The binder, a 63-residue minibinder, covered a mostly helical surface on a DUF47 family protein from the Asgard group. That surface ran from a cluster of charged side chains, across a stretch of leucines and tyrosines, to a loop with exposed backbone groups. The binder lay against it with two helices and the loop between them.

Target sequence: MSSEDKSPSYLTDTILHCSILVCDTMVRMADLVTLTLLYHPGMEERTTKIEQLYENVINFIDDITSTIYQPEDRMELSINQYDPIFTHLKNVSKLMVDLIALLSQEHLTMHLQTMEYFYNLNTAILTCINVLNQLVHAELSDIQSFDRTQITALEMGAHELYRLLLKELPGSANEWQHAFTLYLVGEKMSAIVFHCCEAGKKIYAARFASIGLGEDS

Starting binder sequence: MSEKEKKLEKIEEDLYQYLKKQQPTADDEELRRAARPLAERVMPIMESEERLEKGEKGKKGKK

Predicted complex (target, then binder):
Amino acid sequence: MSSEDKSPSYLTDTILHCSILVCDTMVRMADLVTLTLLYHPGMEERTTKIEQLYENVINFIDDITSTIYQPEDRMELSINQYDPIFTHLKNVSKLMVDLIALLSQEHLTMHLQTMEYFYNLNTAILTCINVLNQLVHAELSDIQSFDRTQITALEMGAHELYRLLLKELPGSANEWQHAFTLYLVGEKMSAIVFHCCEAGKKIYAARFASIGLGEDS
Amino acid sequence: MSEKEKKLEKIEEDLYQYLKKQQPTADDEELRRAARPLAERVMPIMESEERLEKGEKGKKGKK
């Protein structure tokens, strides 16, 4: 806010605020994906809504990118650290839009056991996005107690679920076009977890580095 | 019967009917057992989205 706040800590706080807005929006988008997977009434309204939320994510990131790229502020370091984070978050958001479009196809059928693989992948997505949200909302003192092995466990668990789903898919649907659509759904779900976990690792590293700046000696 | 329990039962019935359309030869007891936990996941998400939409309509009305 003041000119003395253009320091690295001000820039970090500004980028963190954008990350909060993006992650809050992504939690809501993930909830819409979950509803579309589980509960089909209202799918058309959810498709419109998630596209709106995606636009909000893009606008938040574009606004902060324009602010960071001011030449007189010498913000190169912050862009180099956070640009990959925002790229991952944009990918997550776009994949969720694409995922709802696939899930909204009216002829999608599958066996109950196959539905359980998708439910478990969706739980991994929700967990990953909520972990991201927790990381950006946490006080710095809470970052020290954050169990970062949680991120690796989520990534490994989702990869294993996707691998098992791929083995199940050839026999899981009544028709080839349904099997192909289910493959795309699984692929996008796996990609969402991957990008979330990559973003989480980078957000954690950035926030952990800030503990030294905020600590009282 | 509470309003929340009535809403939960409606979601549960919608889910059961959807699952039955997906798997018309499946055991009805299995589909019923699956429907309740799914409804319990769905209802709080729907309520959260309803609250957020009310906030958006309030902001839209101010604009």

All structures and outcomes here were computed predictions, and none was measured.

## Candidate 1: E30Q

In the starting design, binder E30 sat in the second helix and packed against target L112. In simulations of the complex, the E30Q variant was predicted to bind about as favorably as the start, which remained the working design. Q30 kept the contact with target L112. Glutamate and glutamine are close in size and shape, so this packing probably did not depend on the charge.

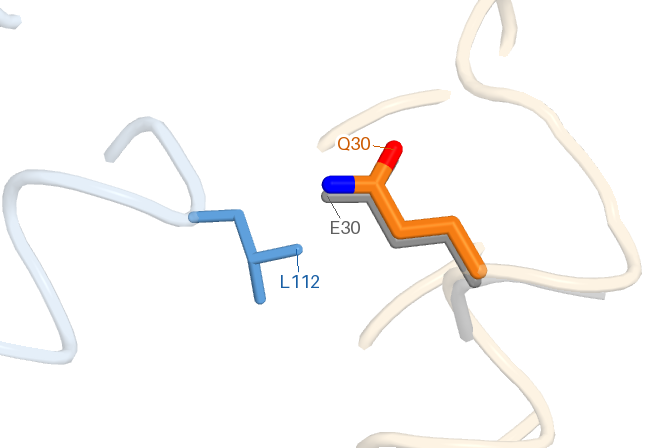
Binder mutation E30Q beside target L112, with the old side chain in gray, the new one in orange and the target in blue. The close-ups each come from a single predicted structure, whose polar contacts are dashed; the discussion ignores those that don't recur across predictions.

## Candidate 2: L38H+R41Q

In the second helix, binder L38 rested on target Y119, while binder R41 lay against target L38 and hydrogen-bonded to target T123. The model said L38H+R41Q weakened the interface, and the pair was dropped. H38 touched target L38 and Y119. Q41 touched target T34, L38 and Y119, with a hydrogen bond to the tyrosine. Contacts were not lacking, so the cost may have come from a polar histidine on a hydrophobic patch, from losing the arginine, or from both.

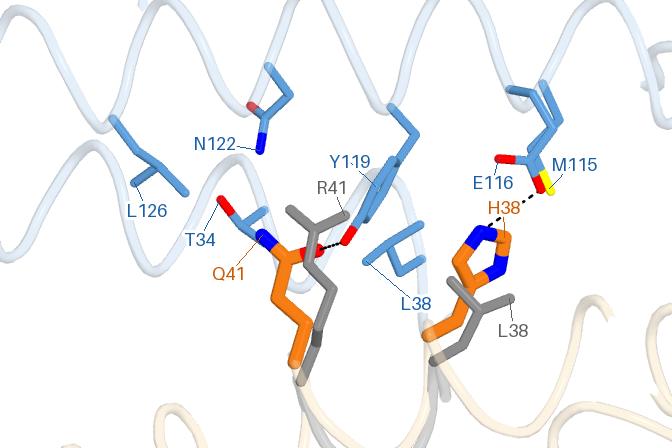
Binder mutations L38H+R41Q, with target residues including T34, L38 and Y119.

## Candidate 3: I11Y+E56I

Binder I11, in the first helix, packed against target Y39, and binder E56, late in the second, formed salt bridges with target R28 and K49. The I11Y+E56I variant was predicted to leave the binder less able to bind, and was set aside. Y11 still met target Y39, but I56 made no lasting contact. Binder E53 picked up a salt bridge to target K49, and binder E49 came near the like-charged target D31. Losing the acid at 56 was a plausible cause, though the bulkier Y11 could have contributed.

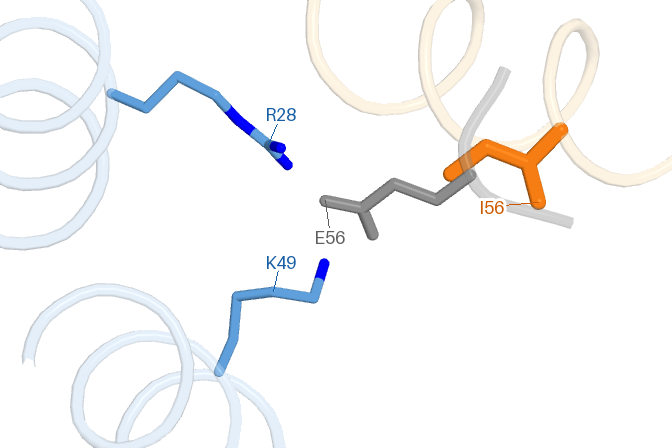
Binder mutation E56I, with target R28 and K49.

## Candidate 4: R41L+E56Y

Binder R41 contacted target L38 and T123, and binder E56 paired with target R28 and K49. Carrying R41L+E56Y, the binder was predicted to bind far worse than the working design, which was kept. The model could not place this variant reliably, so no new contacts could be read. Each mutation removed a charged side chain that had made polar contacts, and either loss might have unsettled the complex.

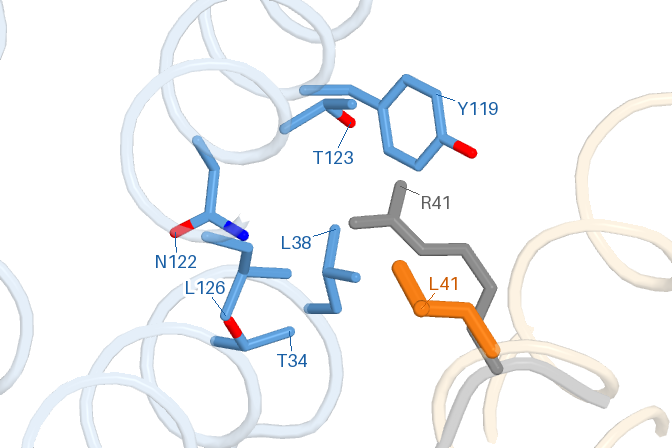
Binder mutation R41L, with target residues including L38, Y119 and T123.

## Candidate 5: K10R+E49R

Binder K10, in the first helix, only grazed target Y39. Binder E49, in the second, formed a salt bridge with target R28 and lay against target L32. In simulations, K10R+E49R was predicted to bind far less favorably than the working design, and it was discarded. No dependable binding geometry emerged. The charge reversal at 49 was the likelier cause, since it would set an arginine against target R28, but it was not tested apart from the conservative K10R.

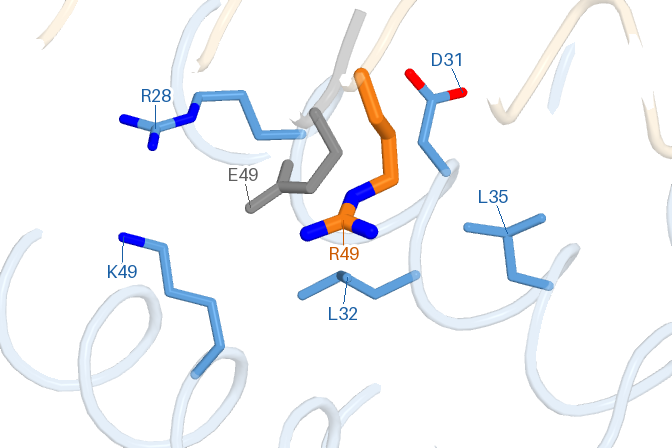
Binder mutation E49R, with target R28, D31, L32, L35 and K49.

## Candidate 6: L52W

Binder L52, in the second helix, leaned on target R28. The model said L52W left the interface about as strong as before, and the working design kept its leucine. W52 leaned on the same arginine. The larger ring found no new partner, which suggested that extra bulk alone offered little here.

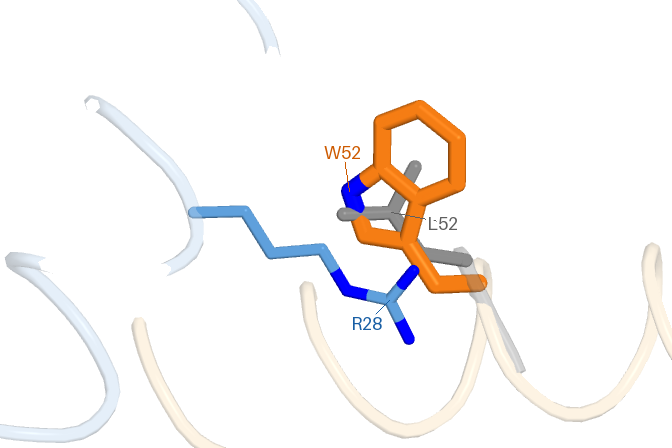
Binder mutation L52W next to target R28.

## Candidate 7: I11R+L19V

In the first helix, binder I11 touched target Y39 and binder L19 touched target M115. I11R+L19V was expected to leave the binder far less able to bind, and was not retained. Its placement on the target was too uncertain to assign contacts. A charge introduced at one hydrophobic contact and a shorter side chain at the other could each have loosened the helix's fit.

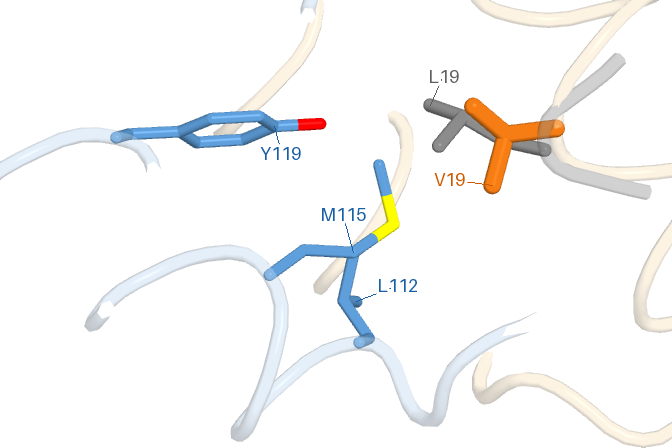
Binder mutation L19V, with target L112, M115 and Y119.

## Candidate 8: L52R

Binder L52 still rested against target R28. Carrying L52R, the binder was predicted to bind better, and this variant became the working design. R52 preserved the packing against target R28 and added a salt bridge to target D31. That pairing apparently outweighed the repulsion between the neighboring arginines. It would also explain the difference from tryptophan, which could pack here but had no charge to offer the aspartate.

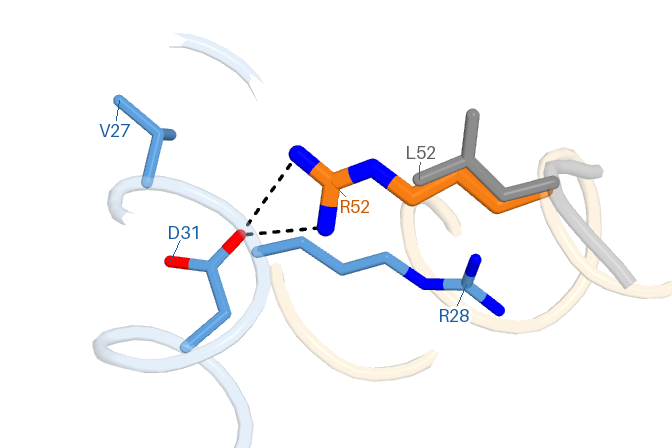
Binder mutation L52R, with target V27, R28 and D31.

## Candidate 9: Q23D+I45L

In the working design, binder Q23 in the connecting loop touched and hydrogen-bonded to target H111. Binder I45, in the second helix, sat against target D31, T34 and L35. The Q23D+I45L variant was computed to bind more favorably, and both mutations were carried forward with L52R. L45 kept the same partners, while D23 only brushed target H111. Binder A34 now reached target L112, and binder L38 shifted from target Y119 to M115. A small reseating of the helix may have helped, but neither mutation could be credited alone.

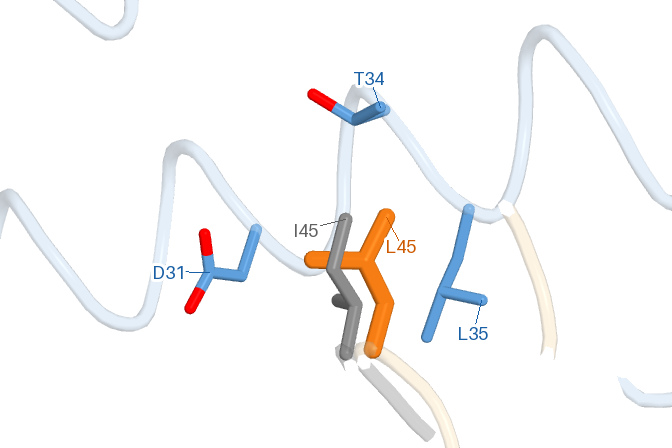
Binder mutation I45L against target D31, T34 and L35.

## Candidate 10: I11M+E56Q

Binder I11 lay on target Y39, and binder E56 bridged to target R28 and K49. The model said I11M+E56Q greatly weakened the interface, so the working design stood. M11 stayed on the tyrosine, but Q56 kept only a hydrogen bond to target K49. Binder Q22 and D23 gained hydrogen bonds to the target backbone, while the recently acquired packing of binder A34 and L38 disappeared. As with E56I, the lost negative charge was a likely cause, although position 11 had again changed too.

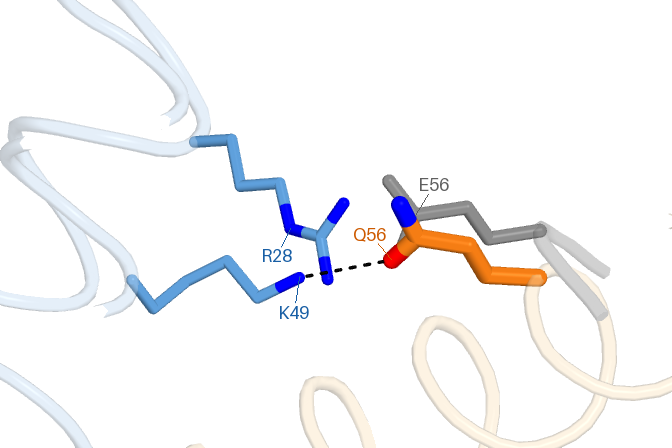
Binder mutation E56Q, with target R28 and K49.

## Candidate 11: M46E

Binder M46, in the second helix, spanned target L35 and Y39. M46E was predicted to leave the binder less able to bind, and was dropped. E46 touched only the tyrosine. Elsewhere, binder E30 met target L112 and binder L38 left target M115. A carboxylate is costly to shield from water, and this hydrophobic patch probably offered nothing to repay that cost.

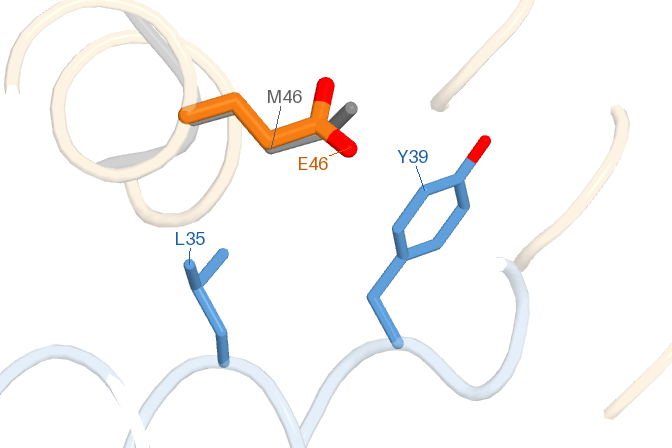
Binder mutation M46E beside target L35 and Y39.

## Candidate 12: D14H+E49Q

Binder D14, in the first helix, touched and hydrogen-bonded to target Y39. Binder E49 paired with target R28 and rested on target L32. Carrying D14H+E49Q, the binder was computed to bind far worse, and neither mutation was kept. H14 lay against target Y39 and P41 without the hydrogen bond, and Q49 retained only target L32. Binder R52 also lost its salt bridge to target D31, and binder L15 and L38 lost packing. Despite new contacts from binder Q22 and R41, disruption of the charged cluster, the lost bond at 14, or both probably dominated.

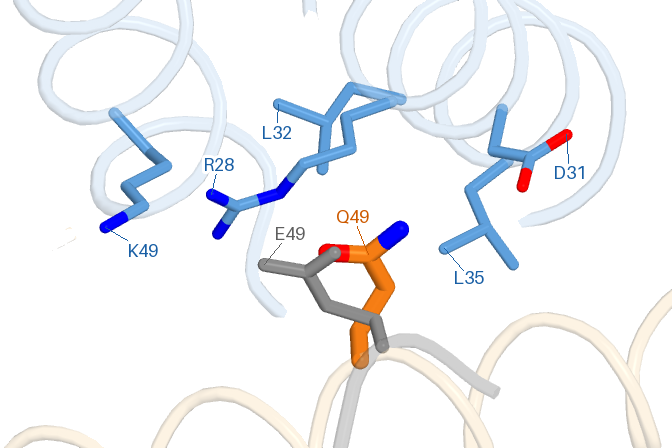
Binder mutation E49Q, with target R28, D31, L32, L35 and K49.

## Candidate 13: A34Y+M46L

In the second helix, binder A34 touched target L112, and binder M46 touched target L35 and Y39. In simulations, A34Y+M46L was predicted to bind less favorably than the working design, and it was set aside. Y34 reached target L112, E116 and Y119, hydrogen-bonding to the glutamate, and L46 kept the methionine's partners. Binder L38 moved from target M115 to Y119, where binder R41 lost its packing. The contacts did not clearly explain the result, though the large tyrosine may have displaced its neighbors.

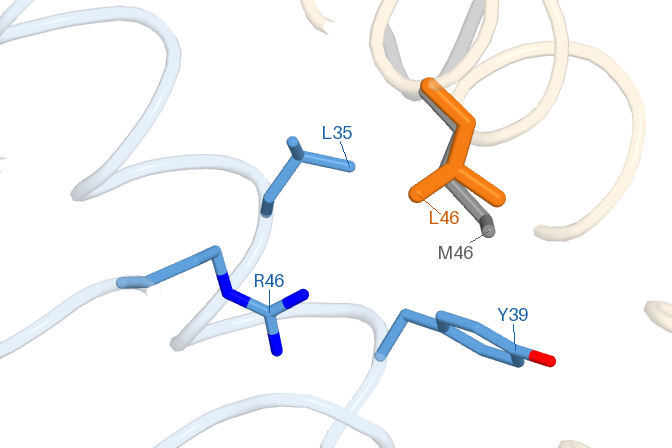
Binder mutation M46L, with target L35, Y39 and R46.

## Candidate 14: L15V+L38T

Binder L15, in the first helix, packed against target Y39, and binder L38 against target M115. The model said L15V+L38T strengthened the interface, and both mutations joined the working design. V15 stayed on target Y39, while T38 now met target L38. Binder D14 reached target P41, and binder Y18 settled against target L38 with a hydrogen bond to the backbone of target L37. Binder M46 lost touch with target L35. The smaller side chains may have let the first helix seat more closely, though their effects were not separated.

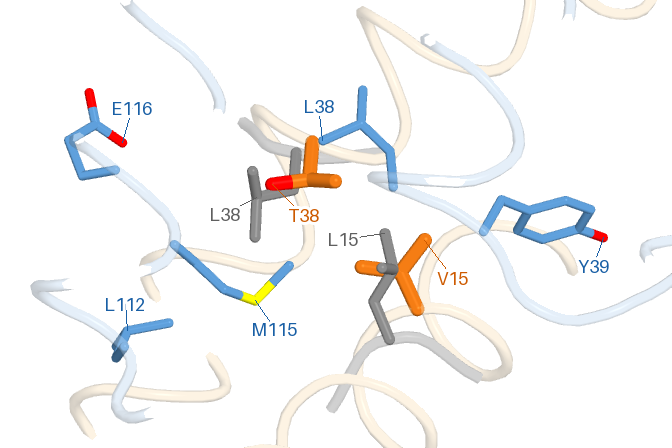
Binder mutations L15V+L38T, with target residues including L38, Y39 and M115.

## Candidate 15: K21V+E30R

Binder K21, near the end of the first helix, had only glancing contact with target T109, as did binder E30 with target L112. K21V+E30R was expected to leave the binder about as able to bind as before, and was not adopted. V21 remained marginal, R30 lay against target L112, and binder Q22 gained contact with target T109. Together with E30Q, this suggested that charge at position 30 mattered little.

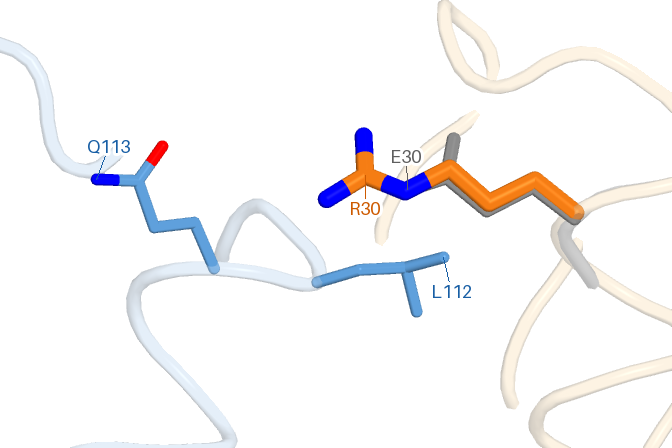
Binder mutation E30R near target L112 and Q113.

## Candidate 16: K7R

Binder K7, early in the first helix, had no persistent contact with the target. Carrying K7R, the binder was predicted to bind much like the working design, which stayed unchanged. R7 found no steady partner either, so exchanging one basic side chain for another presumably left the interface undisturbed.

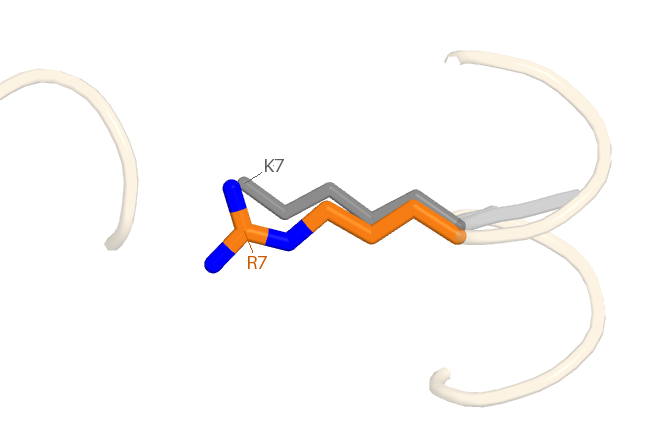
Binder mutation K7R, with no target residue near enough to be drawn.

## Candidate 17: I11D+R41Y

Binder I11 rested on target Y39, while binder R41 lay across target L38 and Y119 and hydrogen-bonded to the latter. The I11D+R41Y variant was computed to bind far less favorably than the working design, and it was discarded. The modelled complex was too uncertain to show new contacts. A short, charged aspartate probably replaced isoleucine's packing poorly, and a rigid tyrosine may not have reproduced arginine's flexible reach.

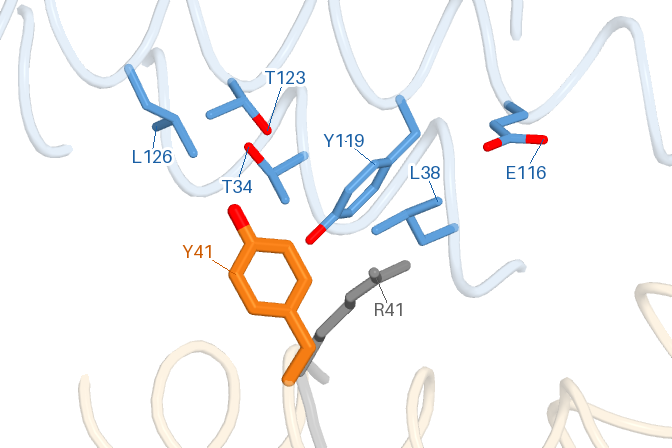
Binder mutation R41Y, with target residues including L38, Y119 and T123.

## The final design

The best design was candidate 14, which carried L15V+Q23D+L38T+I45L+L52R relative to the start. It was predicted to bind far better than the starting design, and its interface was modelled with confidence.

Final binder sequence: MSEKEKKLEKIEEDVYQYLKKQDPTADDEELRRAARPTAERVMPLMESEERREKGEKGKKGKK

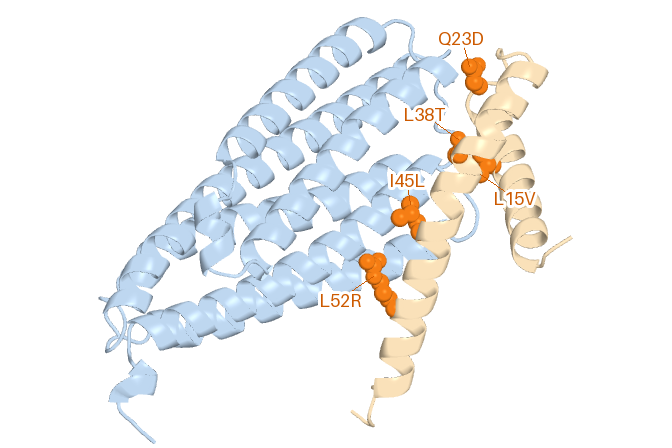
The whole final complex, with the target in pale blue, the binder in pale orange and the side chains that differ from the start as orange spheres.

## What the predictions favored

At the charged end of the site, the predictions favored complementary charges: binder E49 facing target R28, binder E56 facing target R28 and K49, and binder R52 reaching target D31. L52R was the only gain traced to a single mutation. Every candidate that removed either acid fared worse, although each also carried another mutation.

In the middle, the favored binder had aliphatic side chains at 11, 15, 42 and 46 around target Y39, with D14 supplying a hydrogen bond. Binder L45 covered target T34 and L35. Binder Y18, the compact T38 and R41 gathered around target L38, with the arginine also bonding to target Y119. At the far end, binder L19 and L31 lay on target L112, while the polar Q22 and D23 hydrogen-bonded to the target's loop and adjoining backbone.

Binder positions 7, 21 and 30 tolerated the mutations tried without predicted benefit. The predictions argued directly against an acid at 46. From paired mutations, and so less certainly, they also argued against neutralizing or reversing the acids at 49 and 56, replacing R41, putting a charge at 11, or adding a large ring at 34.